# Changing a minibinder against a Bet v I/Major latex protein domain

The target was a Bet v I/Major latex protein domain-containing protein from Brassicaceae.

Target sequence: MEEASRAEQWQGKVSVTLLKAKADQIWPLFTDFFNLNKWLPTIRTCYGIYGEPGCIRFCSGSGSGWSKEKLVAVDPVERVMRYEIVESNIGFESYVSTVKVSPRGEVGDVDGCVVEWSFTVDPVRGMSLDGLVKSYEEALGVITKNMEESLF

Starting binder sequence: MTLKEKMEEVEAREDLSEEEKEEEKVRLLRAKLKEKSGGGGEEDERLVALFEFASAFGFFSPLREELYDELDQ

Predicted structure:
């Protein structure tokens, strides 16, 4: 058996609780995969690439960095979606991310929701895990705030 | 001056648009990479791409701070 020289993967998880928007209102906005830039406008380019298998979005900001991200699973009952970076020029290797949208509370509480965003990735030179997690936390806040505002 | 300090000076420029600030920061990064490694290599271009892509998350400081600290050693 050989796991030689390979660094352990980074893992991160962030969450936001929304007090007004329901899970059934927020979830479709995440599954509208080619429109991420509506919610996170610093992504300047976000569009679909129809390739051999699956649904791939191309994302870039104003510069030379880009990623191609494949939607690999959608569970509409649990409101979980998973995507992977299949190609990038930014050094994200073995990247998998999961978004889950849950009702707030345990029983019958239909107001509000919880959005969880998690990832695994090989360590990326030029950043720290803590920096990446904090950036995800801030991005999720912007995304969900804009989503909730669009609903009301 | 350290790279970090130069980046802070660029950010404080009220005469530059956000796009112009980003262009100047990329120029400073490239200059520092050339000084440290001769510039233009595949890893240097990846770091520039990563640096620029960080803007897509809507928050730049945490993603960029590790790189500044490494290059300022």
């Amino acid at each position: 058996m050989e796991e030689a020289s390979r660094a352990e993967q980074w893992q991160g998880k962030v969450s936001v609780t929304l007090l007004k928007a329901k899970a059934d209102q927020i979830w479709p906005l995440f599954t509208d995969f080619f429109n991420l830039n509506k919610w996170l406008p610093t992504i300047r380019t976000c569009y679909g690439i129809y390739g051999e298998p699956g649904c791939i979005r191309f994302c870039s900001g104003s510069g030379s960095g880009w990623s191609k991200e494949k939607l690999v699973a959608v569970d509409p009952v649990e409101r979980v979606m998973r995507y992977e970076i299949v190609e990038s020029n930014i050094g994200f290797e073995s990247y998998v991310s999961t978004v889950k949208v849950s009702p707030r509370g345990e029983v019958g509480d239909v107001d509000g929701c919880v959005v969880e965003w998690s990832f695994t990735v090989d360590p990326v030179r030029g950043m720290s895990l803590d920096g990446l997690v904090k950036s995800y936390e801030e991005a999720l806040g912007v995304i969900t705030k804009n989503m909730e505002e669009s609903l009301f | 001056m350290t790279l970090k300090e130069k980046m802070e000076e660029v950010e404080a420029r009220e005469d530059l648009s956000e796009e112009e600030k980003e262009e100047e920061k990329v120029r400073l990064l490239r200059a520092k990479l050339k000084e440290k490694s001769g510039g233009g290599g595949e890893e240097d271009e990846r770091l520039v791409a990563l640096f620029e892509f960080a803007s897509a998350f809507g928050f730049f400081s945490p993603l960029r701070e590790e790189l500044y600290d490494e290059l300022d050693q």

All structures, and all judgments of whether a change helped, hurt or preserved binding, were computed rather than measured.

## Step 1: L47Q, A56D, P62S and L63N

The binder changes L47Q, A56D, P62S and L63N were predicted to be tolerated, and the starting design remained the parent, the best design so far. In helix 3, D56 left target I43 but hydrogen-bonded to target S62 and G63. In helix 4, N63 traded contact with target L132 and S135 for a hydrogen bond to the S128 backbone. Polar gains may have offset lost packing.

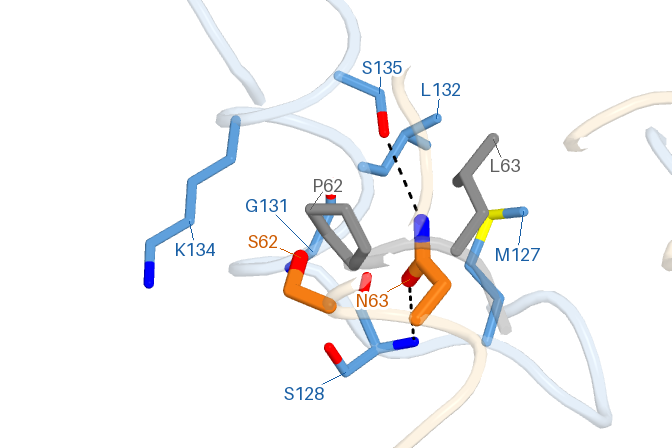
L63N and P62S near target M127, S128, G131, L132, K134 and S135, with old side chains gray, new ones orange and target residues blue. Here and below, any dashes link polar atoms that lie close in one sampled model; a bond that most other predictions lack is treated as absent in the text.

## Step 2: F59R and L63P

Predicted affinity rose with F59R and L63P, and this variant became the parent. In the loop after helix 3, F59 had rested against target E138, whereas R59 hydrogen-bonded to it through the backbone. Arginine may also have suited this acidic neighbor better. P63 kept only target G131 from the leucine's patch, so packing at that position did not explain the gain.

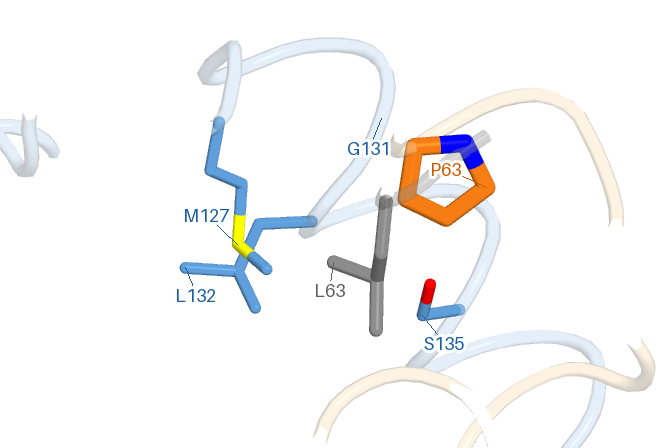
L63P beside target M127, G131, L132 and S135.

## Step 3: F53L and R59A

F53L with R59A lowered predicted affinity, and the parent was kept. The ring of F53, in helix 3, had lain against target G65, W66 and I90, but the smaller leucine only grazed I90. A59 lost the backbone hydrogen bond to target E138. Either loss could have mattered.

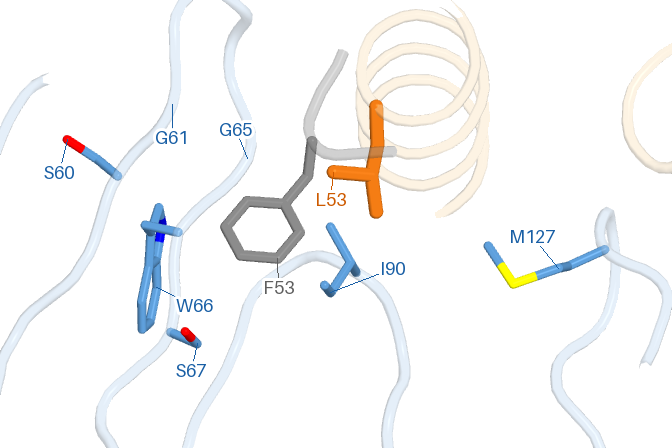
F53L near target G65, W66 and I90.

## Step 4: A12S, A54Y, G58F and P63D

A12S, A54Y, G58F and P63D left predicted affinity about the same and were not carried forward. The new rings found hydrophobic partners, Y54 meeting target F92 and F58 meeting target M127. D63 hydrogen-bonded to target S128 but brought its negative charge near target D130. That repulsion and the loss of the loop's backbone hydrogen bonds may have canceled the gains.

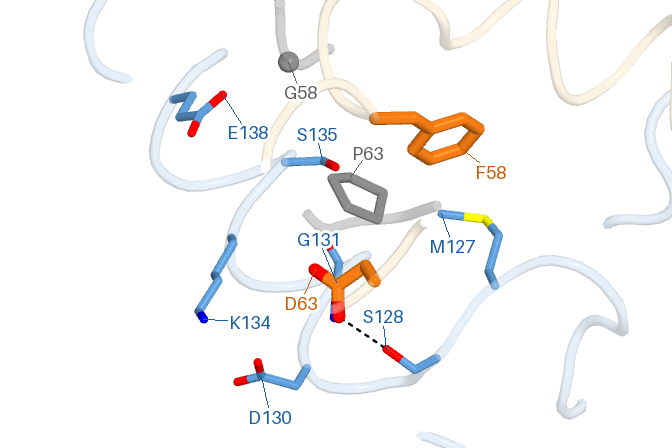
P63D and G58F near target M127, S128, D130, G131 and E138.

## Step 5: E43Q and L47K

Predicted affinity fell sharply with E43Q and L47K, and the parent stayed. The variant could not be placed reliably on the target. In the parent, E43 formed a salt bridge with target R125 and L47 leaned on the same arginine. Removing a negative charge and adding a positive one probably made helix 3 a poor neighbor for it.

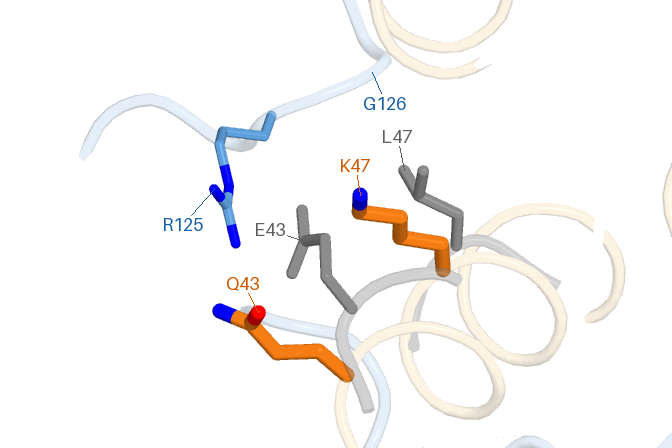
L47K and E43Q beside target R125 and G126.

## Step 6: F53L and E66N

F53L and E66N were predicted to be severely damaging and were discarded. No dependable complex emerged. Leucine again replaced the ring that had covered target G65, W66 and I90, while the shorter asparagine may have lost the reach of binder E66 to target S128.

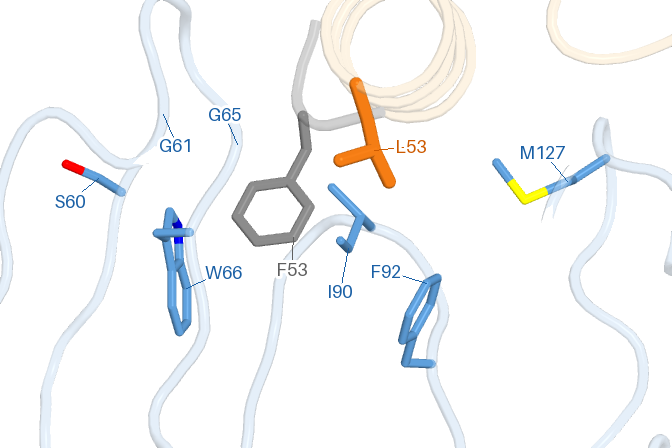
F53L near target G65, W66, I90 and F92.

## Step 7: S55R, A56V, G58Y and P63L

With S55R, A56V, G58Y and P63L, predicted affinity was higher, and the variant became the parent. Y58 reached target L40, T42 and V142, a largely nonpolar surface that glycine had left uncovered. V56 kept the backbone hydrogen bond to target T42 and touched I43. Restoring L63 recovered target M127, L132 and S135, while R55 stayed peripheral. Broader hydrophobic packing was the likely benefit, though no single change was isolated.

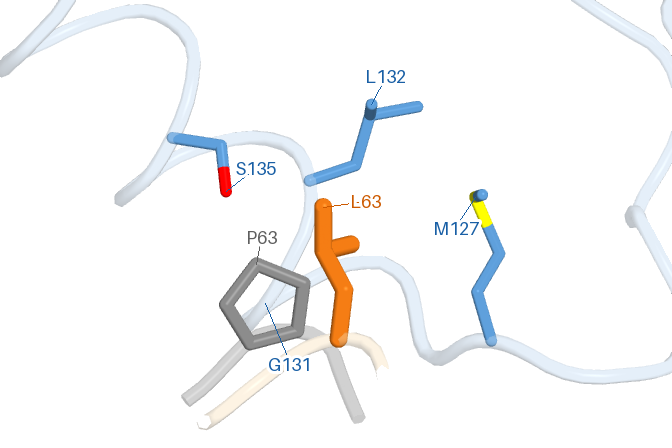
P63L beside target M127, G131, L132 and S135.

## Step 8: E52D and F53Y

E52D and F53Y gave lower predicted affinity and were dropped. The shorter D52 hydrogen-bonded to the backbone of target G63, S64 and G65 but lost the bond to the S64 side chain. Y53 added hydrogen bonds to target S67 and E69. However, the binder shifted, parting R46 from target G91 and F57 from target Y136. The new polar contacts apparently did not repay that displacement.

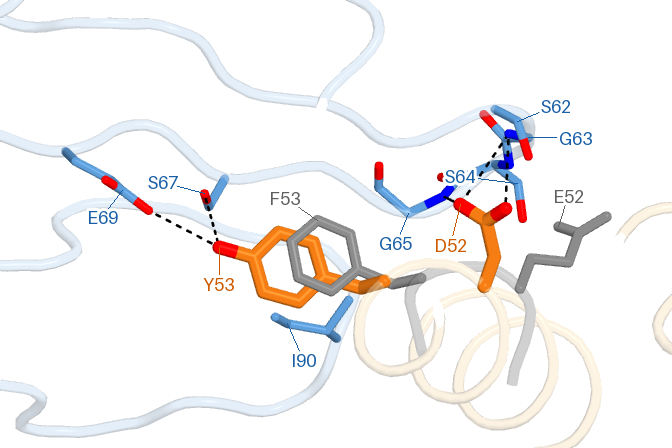
F53Y and E52D near target G63, S64, G65, S67, E69 and I90.

## Step 9: A49H, E52L, R55E and V56Y

Predicted affinity dropped steeply after A49H, E52L, R55E and V56Y, so the parent was retained. The binder's position became uncertain. Leucine could not reproduce the side-chain hydrogen bonds from E52 to target S64, and the larger H49 and Y56 may have crowded target N89 and I43, respectively.

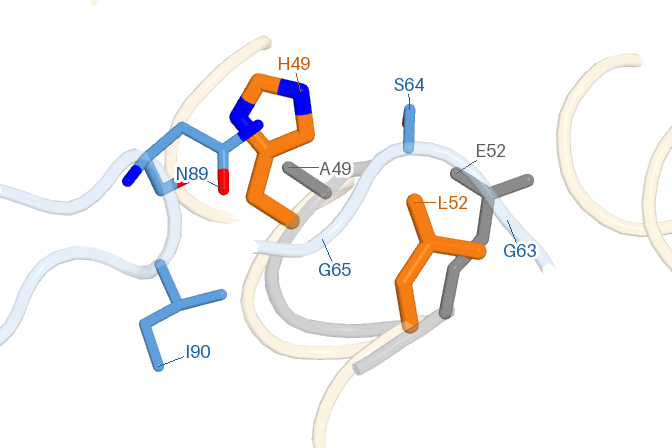
A49H and E52L near target G63, S64, G65, N89 and I90.

## Step 10: F57Q and E66W

The pair F57Q and E66W was predicted to be highly damaging and was set aside. There was no trustworthy bound model. F57 had nestled against target S135 and Y136, a helical surface that a polar glutamine would probably cover less well. Tryptophan also added bulk where binder E66 had met target M127 and S128.

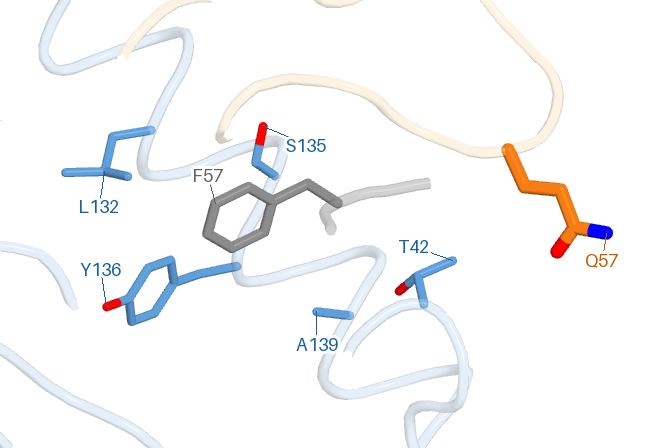
F57Q near target S135, Y136 and A139, with the variant superimposed on the parent's pose.

## Step 11: S37N and A54M

S37N and A54M were predicted to be advantageous, and both entered the parent. Position 37, in helix 2, made no lasting target contact before or after. M54 extended from helix 3 just far enough to brush target G126 and M127, and F57 regained target A139. Other contacts disappeared, including that of F53 with target W66, so the interface did not clearly explain the gain.

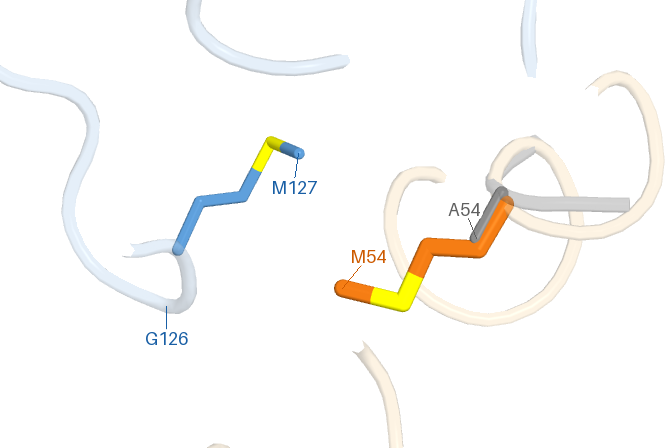
A54M beside target G126 and M127.

## Step 12: V48I and E70A

Predicted affinity held steady with V48I and E70A, which were not adopted. Neither residue at position 48 engaged the target, and A70 gave up only a faint contact with target G126. Both positions seemed to lie outside the core of the interface.

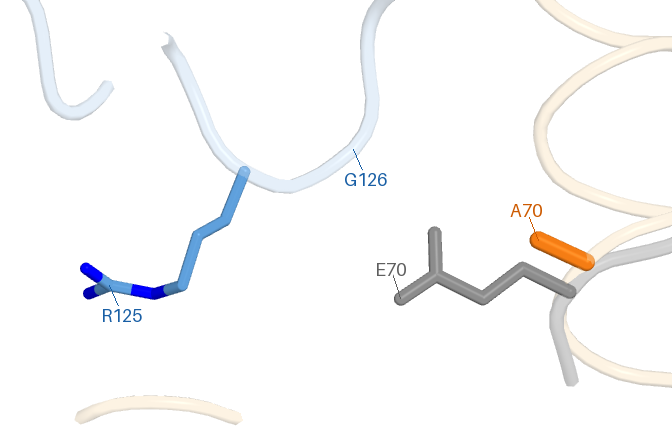
E70A near target R125 and G126.

## Step 13: A49L and F53S

A49L and F53S made predicted affinity much lower, and the parent stood. The model offered no convincing placement. Serine was presumably too small to replace the ring against target G65 and I90, while leucine may have been too large for the place where A49 met target N89.

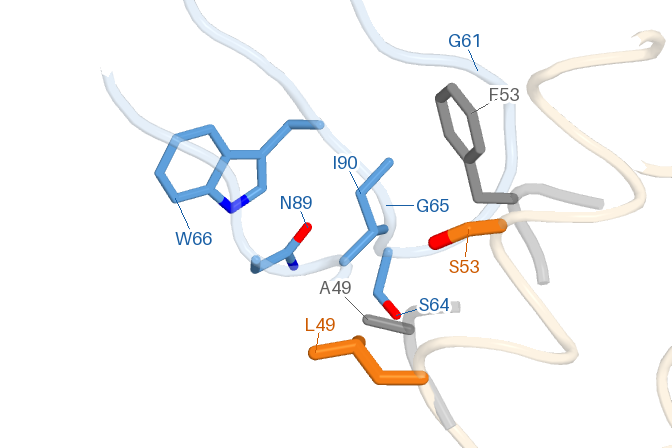
A49L and F53S near target G65, W66, N89 and I90.

## Step 14: E19R, E43K and Y58D

A large fall in predicted affinity followed E19R, E43K and Y58D, and none was kept. The bound arrangement was unresolved. E19 had no stable target contact in the parent, but E43K reversed the charge facing target R125. Y58D replaced the ring against target L40, T42 and V142 with an acid near E138. Both of these changes plausibly introduced repulsion.

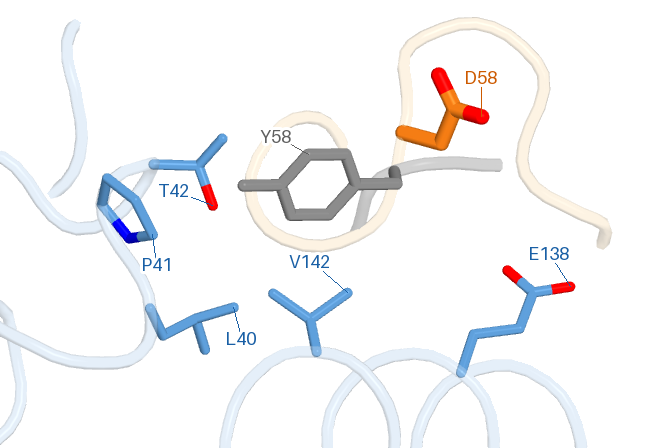
Y58D near target L40, T42, E138 and V142.

## Step 15: R46A and Y58L

R46A and Y58L were predicted to be very damaging and went no further. The variant lacked a credible docking position. Despite its charge, R46 had lain along target R125, touching I90 and G91 and hydrogen-bonding to the backbones of I90 and R125. Alanine could not span that site, and leucine may have covered target V142 less well than Y58.

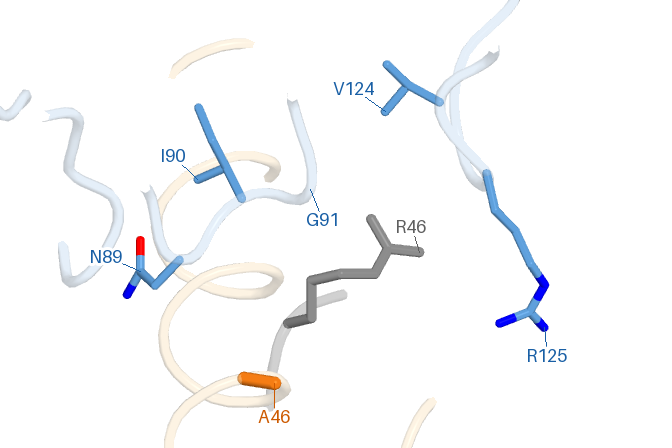
R46A near target I90, G91 and R125, with the variant overlaid on the parent's pose.

## Step 16: F53E and R55K

Predicted affinity was far lower with F53E and R55K, leaving the parent in place. E53 left target I90 and hydrogen-bonded along the backbone of target S62 through G65. K55 made no persistent contact, and V56 lost its hold on target I43 and its hydrogen bond to T42. Polar bonds to a glycine-rich loop seemed a poor substitute for aromatic packing.

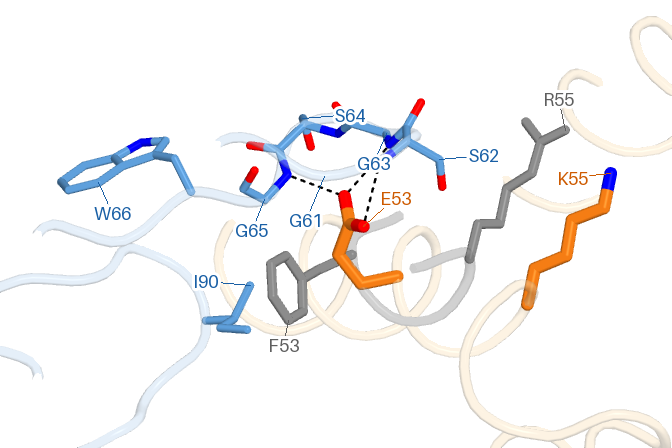
F53E and R55K near target S62, G63, S64, G65 and I90.

## Step 17: R46A, L50R, Y58F and L63N

Together, R46A, L50R, Y58F and L63N greatly reduced predicted affinity and were rejected. R50 left target G126 and M127 and took over the hydrogen bonds that R46 had made to target I90 and R125. The binder shifted, F58 and N63 made only glancing contacts, F57 left target S135 and Y136, and R59 lost a salt bridge with target E138. Supplying the arginine from the next helical turn did not rescue this combination.

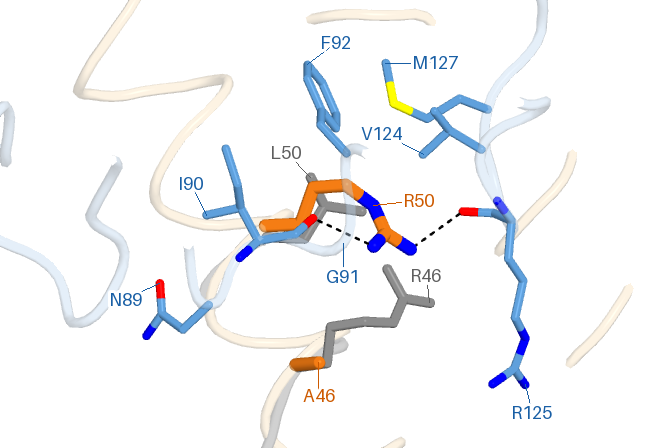
L50R and R46A near target I90, F92, V124, R125 and M127.

## Step 18: R46L, F53M, F57Y and L67E

Predicted affinity fell heavily with R46L, F53M, F57Y and L67E, so the parent continued. No well-defined complex was obtained. Leucine lacked the arginine's hydrogen-bonding group, methionine lacked the ring that met target I90, and tyrosine added a hydroxyl near target Y136. L67 had only skimmed target G126. Their separate effects could not be distinguished.

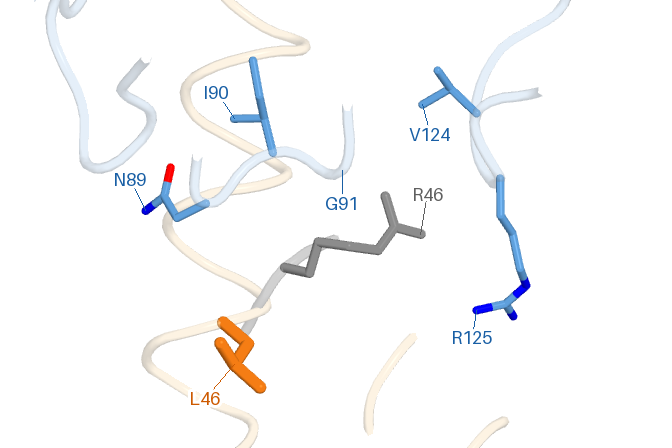
R46L near target I90, G91 and R125, with the variant superimposed on the parent's pose.

## Step 19: F60H, P62Q and E70A

F60H, P62Q and E70A raised predicted affinity and were carried forward. None of the new helix 4 residues touched the target consistently, although nearby R59 gained contact with target K134. E70A had been part of a neutral pair in step 12, which hinted at a role for position 60 or 62, but direct contacts did not explain the gain.

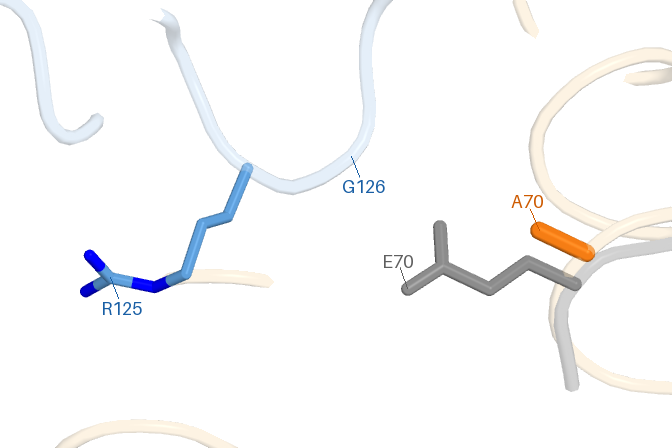
E70A near target R125 and G126.

## The final design

Step 19 gave the best design, with far higher predicted affinity than the start and a confidently modeled interface. It carried S37N, A54M, S55R, A56V, G58Y, F59R, F60H, P62Q and E70A.

Final binder sequence: MTLKEKMEEVEAREDLSEEEKEEEKVRLLRAKLKEKNGGGGEEDERLVALFEFMRVFYRHSQLREELYDALDQ

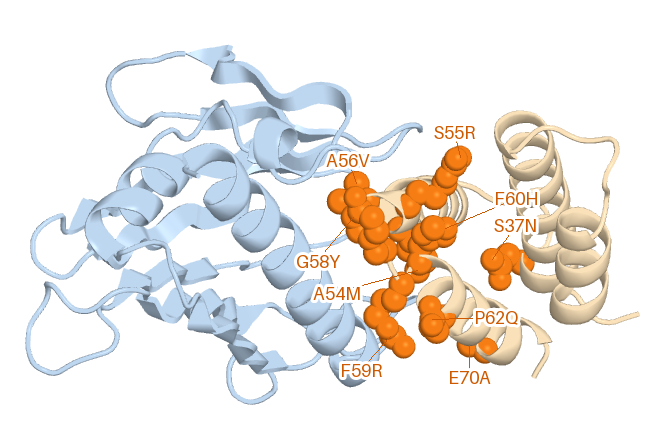
The final complex, with the target pale blue, the binder pale orange and side chains that differ from the start as orange spheres.

## What the predictions favor for this target

Because changes always came in groups, these preferences are inferences. Along helix 3, the predictions favor an acid at binder position 43 for target R125, arginine at 46 for the I90 and R125 backbones, a small residue at 49 beside N89, and a hydrophobic one at 50 against I90 and M127. They also favor glutamate at 52 for target S64 and phenylalanine at 53 against G65 and I90. Every variant that replaced F53 had lower predicted affinity.

Farther along the binder, they favor valine at 56 by target T42 and I43, phenylalanine at 57 against S135 and Y136, tyrosine at 58 against T42 and V142, and arginine at 59 beside E138. Leucine at 63 suits target M127 and G131, though that position was more forgiving, and glutamate at 66 suits S128.

The predictions argue against losing the acid facing target R125, removing R46, enlarging A49, or trading the rings at binder positions 53, 57 and 58 for small or polar side chains. Extra hydrogen bonds did not appear to compensate when the binder shifted or lost its hydrophobic packing.